Q: What is the target, and where is the site?

A: It is a bacterial DUF5678 domain-containing protein, possibly just one domain of it. The site spans a helical stretch, neighbouring loops, a strand and the N-terminus. All structures and binding outcomes here are model predictions, not assay measurements.

Q: The target sequence is: MKLPTTNEEMEAIYNRYVKPLEGQYWGKFVAVCLDGRVLLGDDELQLFQEALHQFGSGNFVMMRVGLKAVGKIR

The starting antibody Fv is: VH: EVQLVESGPGLVKPSETLSLTCTVSRFSSGIQLWTWIRQPPGKGLEWIGGIFNNGYTTYSSWAKSRVTISVDTSKNQFSLKLSSVTAADTAVYYCARAEPGTNIVDWIIALWGQGTLVTVSS VL: DIQMTQSPSSLSASVGDRVTITCQSIKSLSSYYLGWYQQKPGKAPKLLIYEASTLQSGVPSRFSGSGSGTDFTLTISSLQPEDFATYYCAGDDLFTIGWTFGQGTKVEIK

Co-folded model of the target and the binder:
């Protein structure tokens, strides 16, 4: 998987990896790795640091369950 | 342990709608994908689609125009409707439960029903 | 959608043999979404391996999986009489939730 560059690509990532989590994990932060791994967390900064450690810089997208327009490439 | 049982007509006429129900012994609180897979006689497995606890549906590319999957939690059931059937839709139909493996979204098909044969014939 | 090709289509082996089945895709796949299923005649499939190499609970340790990218392997280290079955790999393209199954490999026990 490559880093998203369009709204359509960002939405596809949300639907594949984040949409199933709605309802149970609403409002959680999500890191989605380009290889399909996912991390969840309550604290955006703490999750980002964990994702940076596990996934590496430039290899993941930060999103929030229920807020697909907020995705950030990291 | 959770059990799944497929039910519905074993014979469907061409051009009609194939309709199956999967009865589940219980739904659980976890995130699960309730899904359908079919197998034509003597052939391989073909994934059809599924529905998550939250109502989100996903379908194979061939299924999108012909298949509707729905859930009725009050009856512990989920269903398959496949429109405009032909002889090519003759298969054993399995309902199944997919659940997370070690990554929270790596869906694995861990639990299968026994399967039911549906024949499309005049 | 992806395409999965298994080799061989069938094989015959003796109890105790090491059996290797391969699964190939045109596109590179994530090992996190590659699984192996066993199906005995007249029965539903059973999950053996997920995430390419993780053994499902209750599956004997003689089964193992390996591979990445376009080539994946299921190995049975010492074939047993109850391993007579057809084996399927299944994978997905990371963009849409779903499964594409290989065409199957039939294993016969002498």
């Amino acid at each position: 998987m490559k880093l998203p560059t369009t709204n359509e690509e960002m939405e596809a990532i949300y639907n594949r990896y984040v949409k199933p989590l709605e309802g149970q994990y609403w409002g959680k932060f999500v890191a989605v790795c380009l290889d399909g791994r996912v991390l969840l967390g309550d604290d955006e900064l703490q999750l980002f640091q964990e994702a940076l450690h596990q996934f590496g810089s430039g290899n993941f997208v930060m999103m929030r369950v229920g807020l697909k327009a907020v995705g950030k490439i990291r | 342990e959770v059990q799944l049982v497929e039910s519905g007509p074993g014979l469907v006429k061409p051009s009609e709608t194939l309709s199956l129900t999967c009865t589940v012994s219980r739904f659980s609180s976890g995130i699960q994908l309730w899904t359908w897979i079919r197998q034509p006689p003597g052939k391989g497995l073909e994934w059809i689609g599924g529905i998550f606890n939250n109502g989100y549906t996903t379908y194979s590319s061939w299924a999108k125009s012909r298949v509707t999957i729905s859930v009725d939690t009050s009856k512990n059931q989920f269903s398959l409707k496949l429109s405009s059937v032909t002889a090519a839709d003759t298969a054993v139909y399995y309902c199944a439960r997919a659940e997370p493996g070690t990554n929270i979204v790596d869906w694995i098909i861990a639990l299968w029903g026994q399967g039911t044969l549906v024949t499309v014939s005049s | 959608d992806i395409q999965m090709t298994q080799s061989p289509s069938s094989l015959s082996a003796s109890v105790g043999d090491r059996v290797t089945i391969t699964c190939q895709s045109i596109k590179s796949l994530s090992s996190y979404y590659l699984g192996w299923y066993q199906q005995k005649p007249g029965k539903a499939p059973k999950l053996l391996i997920y995430e390419a190499s993780t053994l499902q609970s209750g599956v004997p340790s003689r089964f193992s999986g390996s591979g990445s990218g376009t080539d994946f392997t299921l190995t049975i280290s010492s074939l047993q009489p109850e391993d007579f079955a057809t084996y399927y790999c299944a994978g997905d393209d990371l963009f849409t939730i779903g499964w594409t199954f290989g065409q199957g490999t039939k294993v016969e026990i002498k």

How are the residues named?

A: Numbering is sequential along each chain. Antibody residues carry VH or VL, and unlabelled residues are the target's. The incumbent is the best design so far, and each mutant is built on it.

Q: VL Leu94 rests against Asp35, and its backbone hydrogen-bonds to Tyr17. Should VL L94R be avoided?

A: Yes, predicted binding drops sharply. The model finds no convincing pose, perhaps because the added positive charge lies near Arg16.

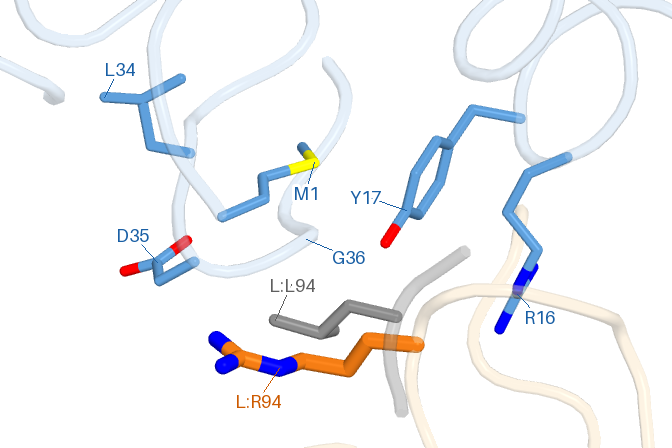
VL L94R near Arg16, Tyr17 and Asp35, with the old side chain gray, the new one orange and target residues blue. These views use one predicted model apiece and draw its polar contacts as dashes; the discussion ignores those that don't recur across predictions.

Q: VH Ser29 only grazes Gln24. Would VH S29L tighten or loosen the grip?

A: Loosen it greatly, the model predicts. No reliable pose emerges, which so slight a contact does not explain.

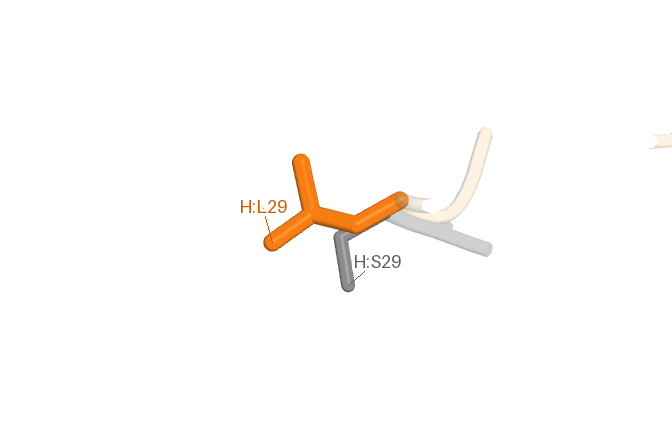
VH S29L overlaid on the incumbent's pose, with no target residue near enough to draw.

Q: VH Asn54 hydrogen-bonds to the backbones of Lys19 and Glu22. True or false: VH N54H binds less tightly than the incumbent.

A: False; it is predicted to bind more tightly and becomes the incumbent. Histidine keeps the Lys19 bond and lies against Pro20, Glu22 and Gly23, so its ring probably covers the helix end better. Elsewhere, VL Thr96 gains a backbone bond to Arg16, while VL Ser30 and VL Tyr32 lose contacts around Asp35 and Arg37.

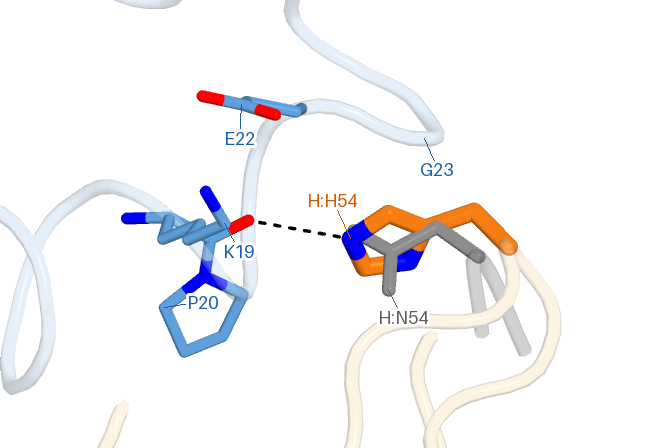
VH N54H with Lys19, Pro20, Glu22 and Gly23.

Q: VL Tyr33 now leans on Arg16 and hydrogen-bonds to it. Is VL Y33Q a better binder than the incumbent?

A: Yes, it is the better predicted binder and takes over. Glutamine keeps the hydrogen bond, and VH Asp106 gains a salt bridge to Arg16. Removing the ring may let that pair meet.

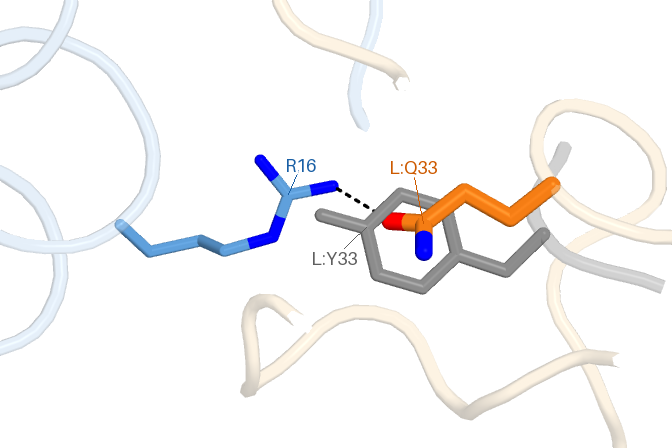
VL Y33Q with Arg16.

Q: VL Leu94 still contacts Tyr17 and Asp35, and VL Phe95 touches Met1. Give me a call on VL L94E with VL F95Y: keep, cut or indifferent?

A: Keep; predicted binding improves, making this the incumbent. VL Glu94 retains the Tyr17 bond, rests on Met1 and hydrogen-bonds to its backbone. VL Tyr95 sits against Met1 and Ile13 and bonds to the Lys2 backbone. The new polar groups plausibly anchor the N-terminus, though neither mutation can take the credit alone.

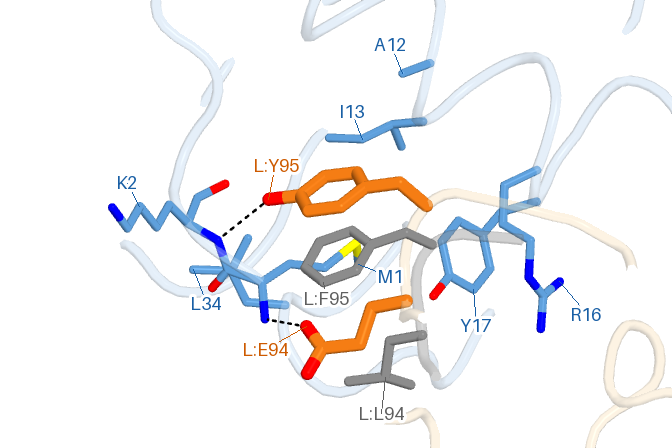
VL L94E and VL F95Y with Met1, Lys2, Ile13 and Tyr17.

Q: VH Asp106 forms a salt bridge with Arg16. Should VH D106I be avoided?

A: Yes, modelled binding falls steeply. Isoleucine touches Gly36 instead, and VL Gln33 also loses Arg16. VL Asp92 picks up a salt bridge to that arginine, but this apparently cannot make up for a hydrocarbon replacing its polar partner.

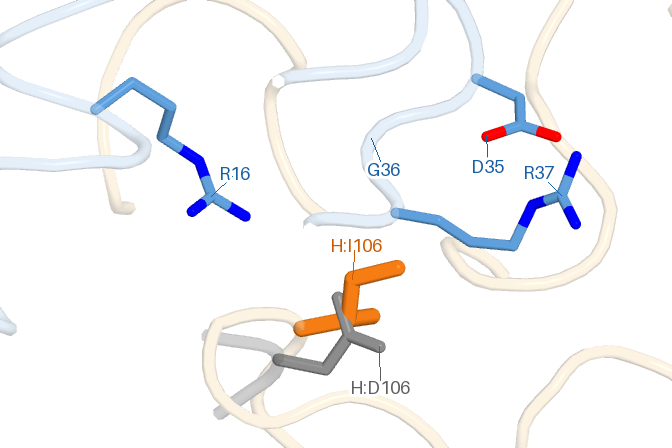
VH D106I with Arg16, Asp35, Gly36 and Arg37.

Q: VL Thr96 hydrogen-bonds to Arg16 through its backbone. Would VL T96I tighten or loosen the grip?

A: Loosen it, by prediction, so the incumbent stays. Isoleucine hardly reaches Arg16, and VL Tyr95 loses Ile13. Since the lost bond uses the backbone, the larger side chain probably acts by shifting the loop.

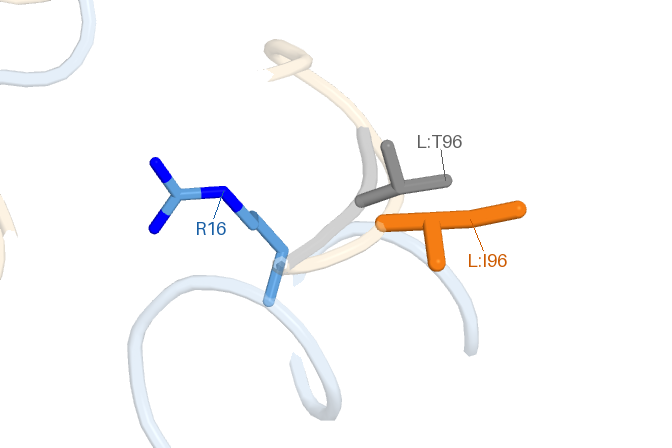
VL T96I with Arg16.

Q: VH Ser29 now makes a backbone hydrogen bond to Gln24. True or false: VH S29L binds less tightly than the incumbent in this setting.

A: True, it is predicted to bind far less tightly. Leucine makes no lasting contact, VH Ile104 loses Leu40, and VL Gln33 loses Arg16. Both results with leucine suggest that its bulk disturbs the loop's shape.

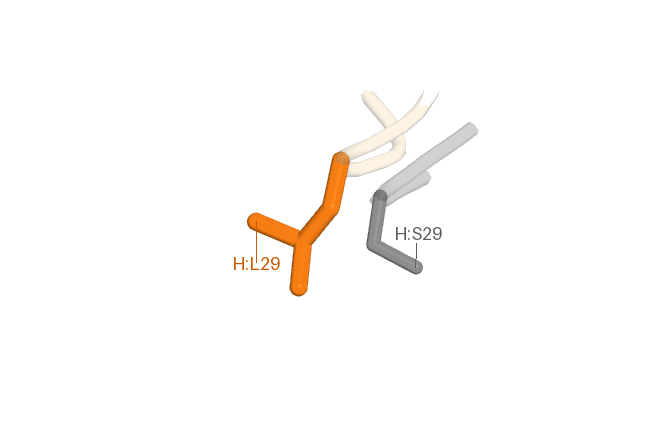
VH S29L, with the earlier binder overlaid on the new pose and no target residue near enough to draw.

Q: VH Gly30 brushes Gln24, while VL Ile97 nestles against Arg16 and Pro20. Is VH G30A with VL I97Y a better binder than the incumbent?

A: No, it is a far poorer predicted binder, with no dependable pose. Alanine may restrict the loop or tyrosine may crowd the helix; the effects cannot be separated.

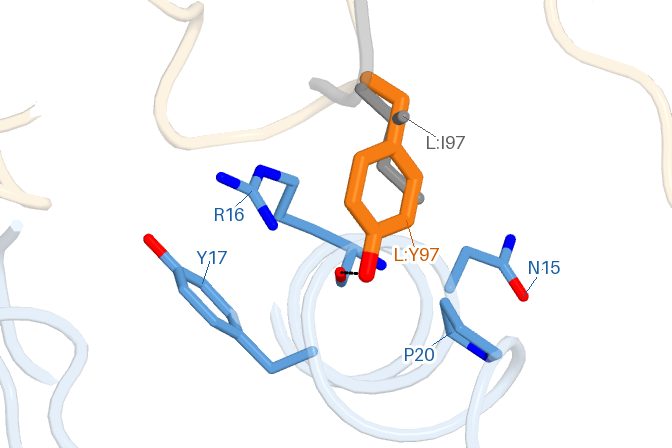
VL I97Y with Asn15, Arg16, Tyr17 and Pro20.

Q: VH Tyr56 covers Lys19 and Pro20 and hydrogen-bonds to the Asn15 backbone. VH Y56R: keep, cut or indifferent?

A: Cut; predicted binding worsens greatly, and the model cannot place the antibody with confidence. Losing the ring and putting a positive charge beside Lys19 probably both hurt.

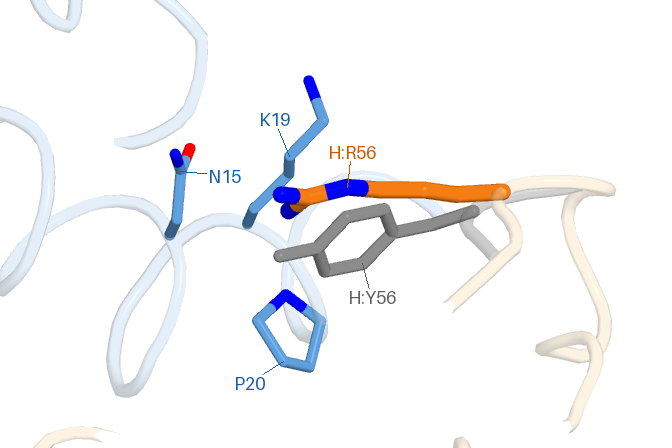
VH Y56R overlaid on the incumbent's pose, with Asn15, Lys19 and Pro20.

Q: Back to VH Asp106 and its salt bridge with Arg16. Should VH D106Q be avoided?

A: Not necessarily; it is predicted to be about neutral, and the incumbent stays. Glutamine hydrogen-bonds to Arg16 and the Gly36 backbone, while VH Asn103 loses its bonds to Gly36 and Val38. Compared with isoleucine, this suggests that hydrogen bonding matters more here than charge.

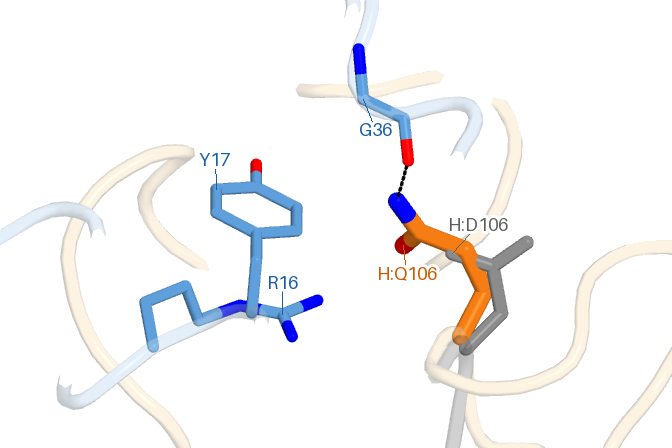
VH D106Q with Arg16, Tyr17 and Gly36.

Q: VH Ile31 touches Leu21, Gln24 and Tyr25, and VL Tyr95 holds Met1, Lys2 and Ile13. Would VH I31Y with VL Y95E tighten or loosen the grip?

A: Loosen it considerably, in the model. VH Tyr31 contacts Pro20 and Leu21, while VL Glu95 leaves the N-terminus and only skims Arg16. VL Gln33 and VL Thr96 lose their Arg16 bonds, though VL Asp92 gains a salt bridge there. Lost packing at either mutated position could be responsible.

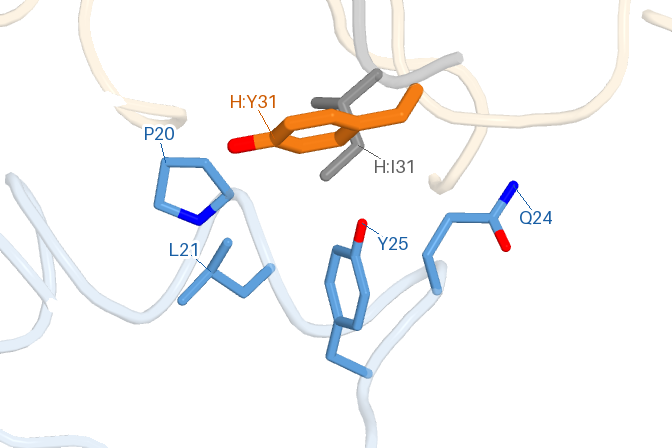
VH I31Y with Pro20, Leu21, Gln24 and Tyr25.

Q: VL Ile97 sits against Arg16 and Pro20. True or false: VL I97Q binds less tightly than the incumbent.

A: True, predicted binding is much weaker, and no trustworthy pose appears. A polar amide is probably a poor match for the proline ring and the arginine's hydrocarbon stem.

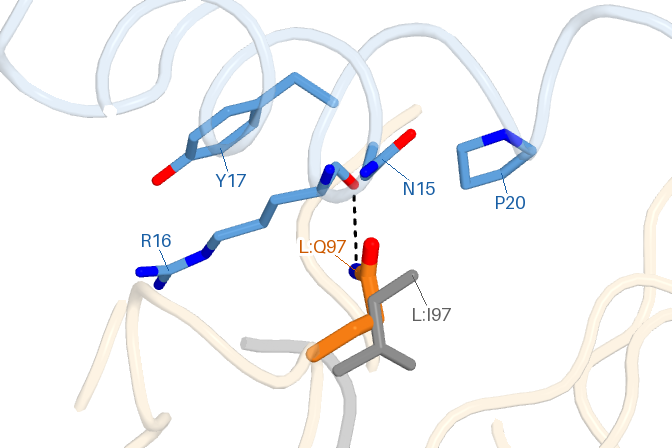
VL I97Q with Asn15, Arg16, Tyr17 and Pro20.

Q: VL Tyr95 rests on Met1 and Ile13 and bonds to the Lys2 backbone. Is VL Y95D a better binder than the incumbent?

A: No, it is expected to be far poorer, and its pose is uncertain. A short, charged side chain presumably cannot cover the hydrophobic surface that an aromatic ring does.

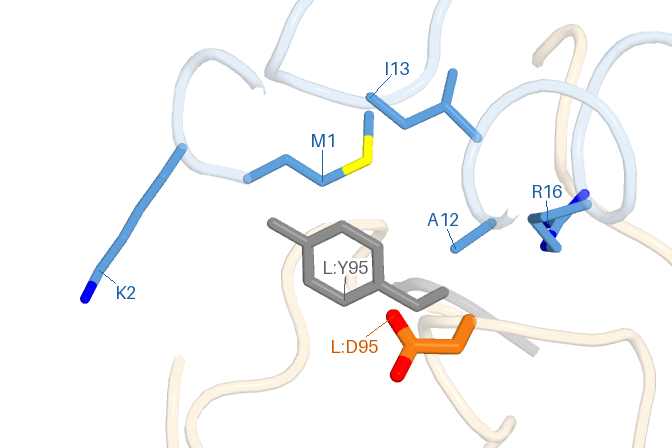
VL Y95D overlaid on the incumbent's pose, with Met1, Lys2 and Ile13.

Q: VH His54 bonds to the Lys19 backbone and lies against Pro20, Glu22 and Gly23. VH H54N: keep, cut or indifferent?

A: Cut; computed binding worsens sharply. Asparagine bonds to the Lys19 and Glu22 backbones again but gives up the packing, further evidence that the ring helps.

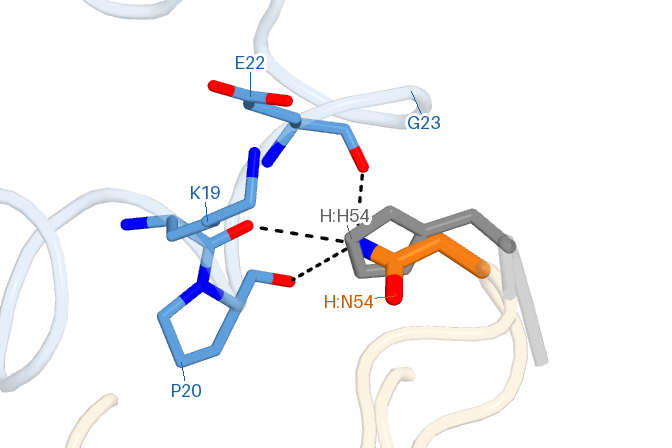
VH H54N with Lys19, Pro20, Glu22 and Gly23.

Q: Which design is best overall?

A: The one carrying VH N54H with VL Y33Q, L94E and F95Y. It is predicted to bind far better than the start, with moderate confidence in the interface.

Its sequence is: VH: EVQLVESGPGLVKPSETLSLTCTVSRFSSGIQLWTWIRQPPGKGLEWIGGIFNHGYTTYSSWAKSRVTISVDTSKNQFSLKLSSVTAADTAVYYCARAEPGTNIVDWIIALWGQGTLVTVSS VL: DIQMTQSPSSLSASVGDRVTITCQSIKSLSSYQLGWYQQKPGKAPKLLIYEASTLQSGVPSRFSGSGSGTDFTLTISSLQPEDFATYYCAGDDEYTIGWTFGQGTKVEIK

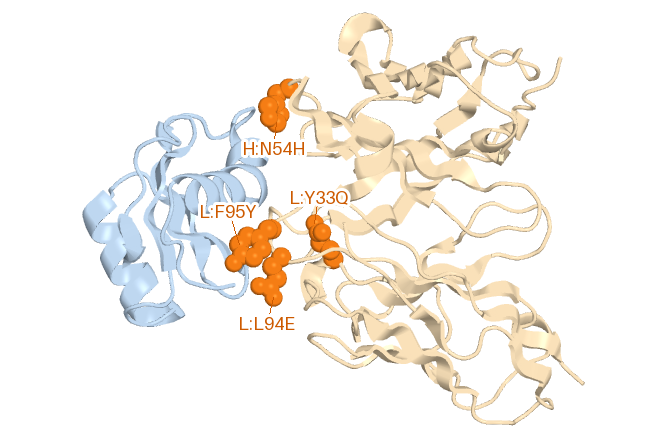
The final complex, with the target pale blue, the binder pale orange and side chains that differ from the start as orange spheres.

Q: What does this target want from a binder?

A: The predictions favor polar partners for Arg16: glutamine at VL 33, and aspartate or glutamine at VH 106. Around Pro20, they favor rings at VH His54 and VH Tyr56, plus hydrophobic VL Ile97. At the N-terminus, they favor VL Glu94 together with aromatic VL Tyr95.

Other modelled contacts are not tested individually: VH Phe52 and VH Trp107 cover Pro20, VH Ile31, VH Ile104 and VH Val105 surround Leu21, and VH Asn103 bonds to the strand's backbone.

The predictions argue against arginine at VH 56 or VL 94, leucine at VH 29, isoleucine at VH 106 or VL 96, aspartate at VL 95 and glutamine at VL 97.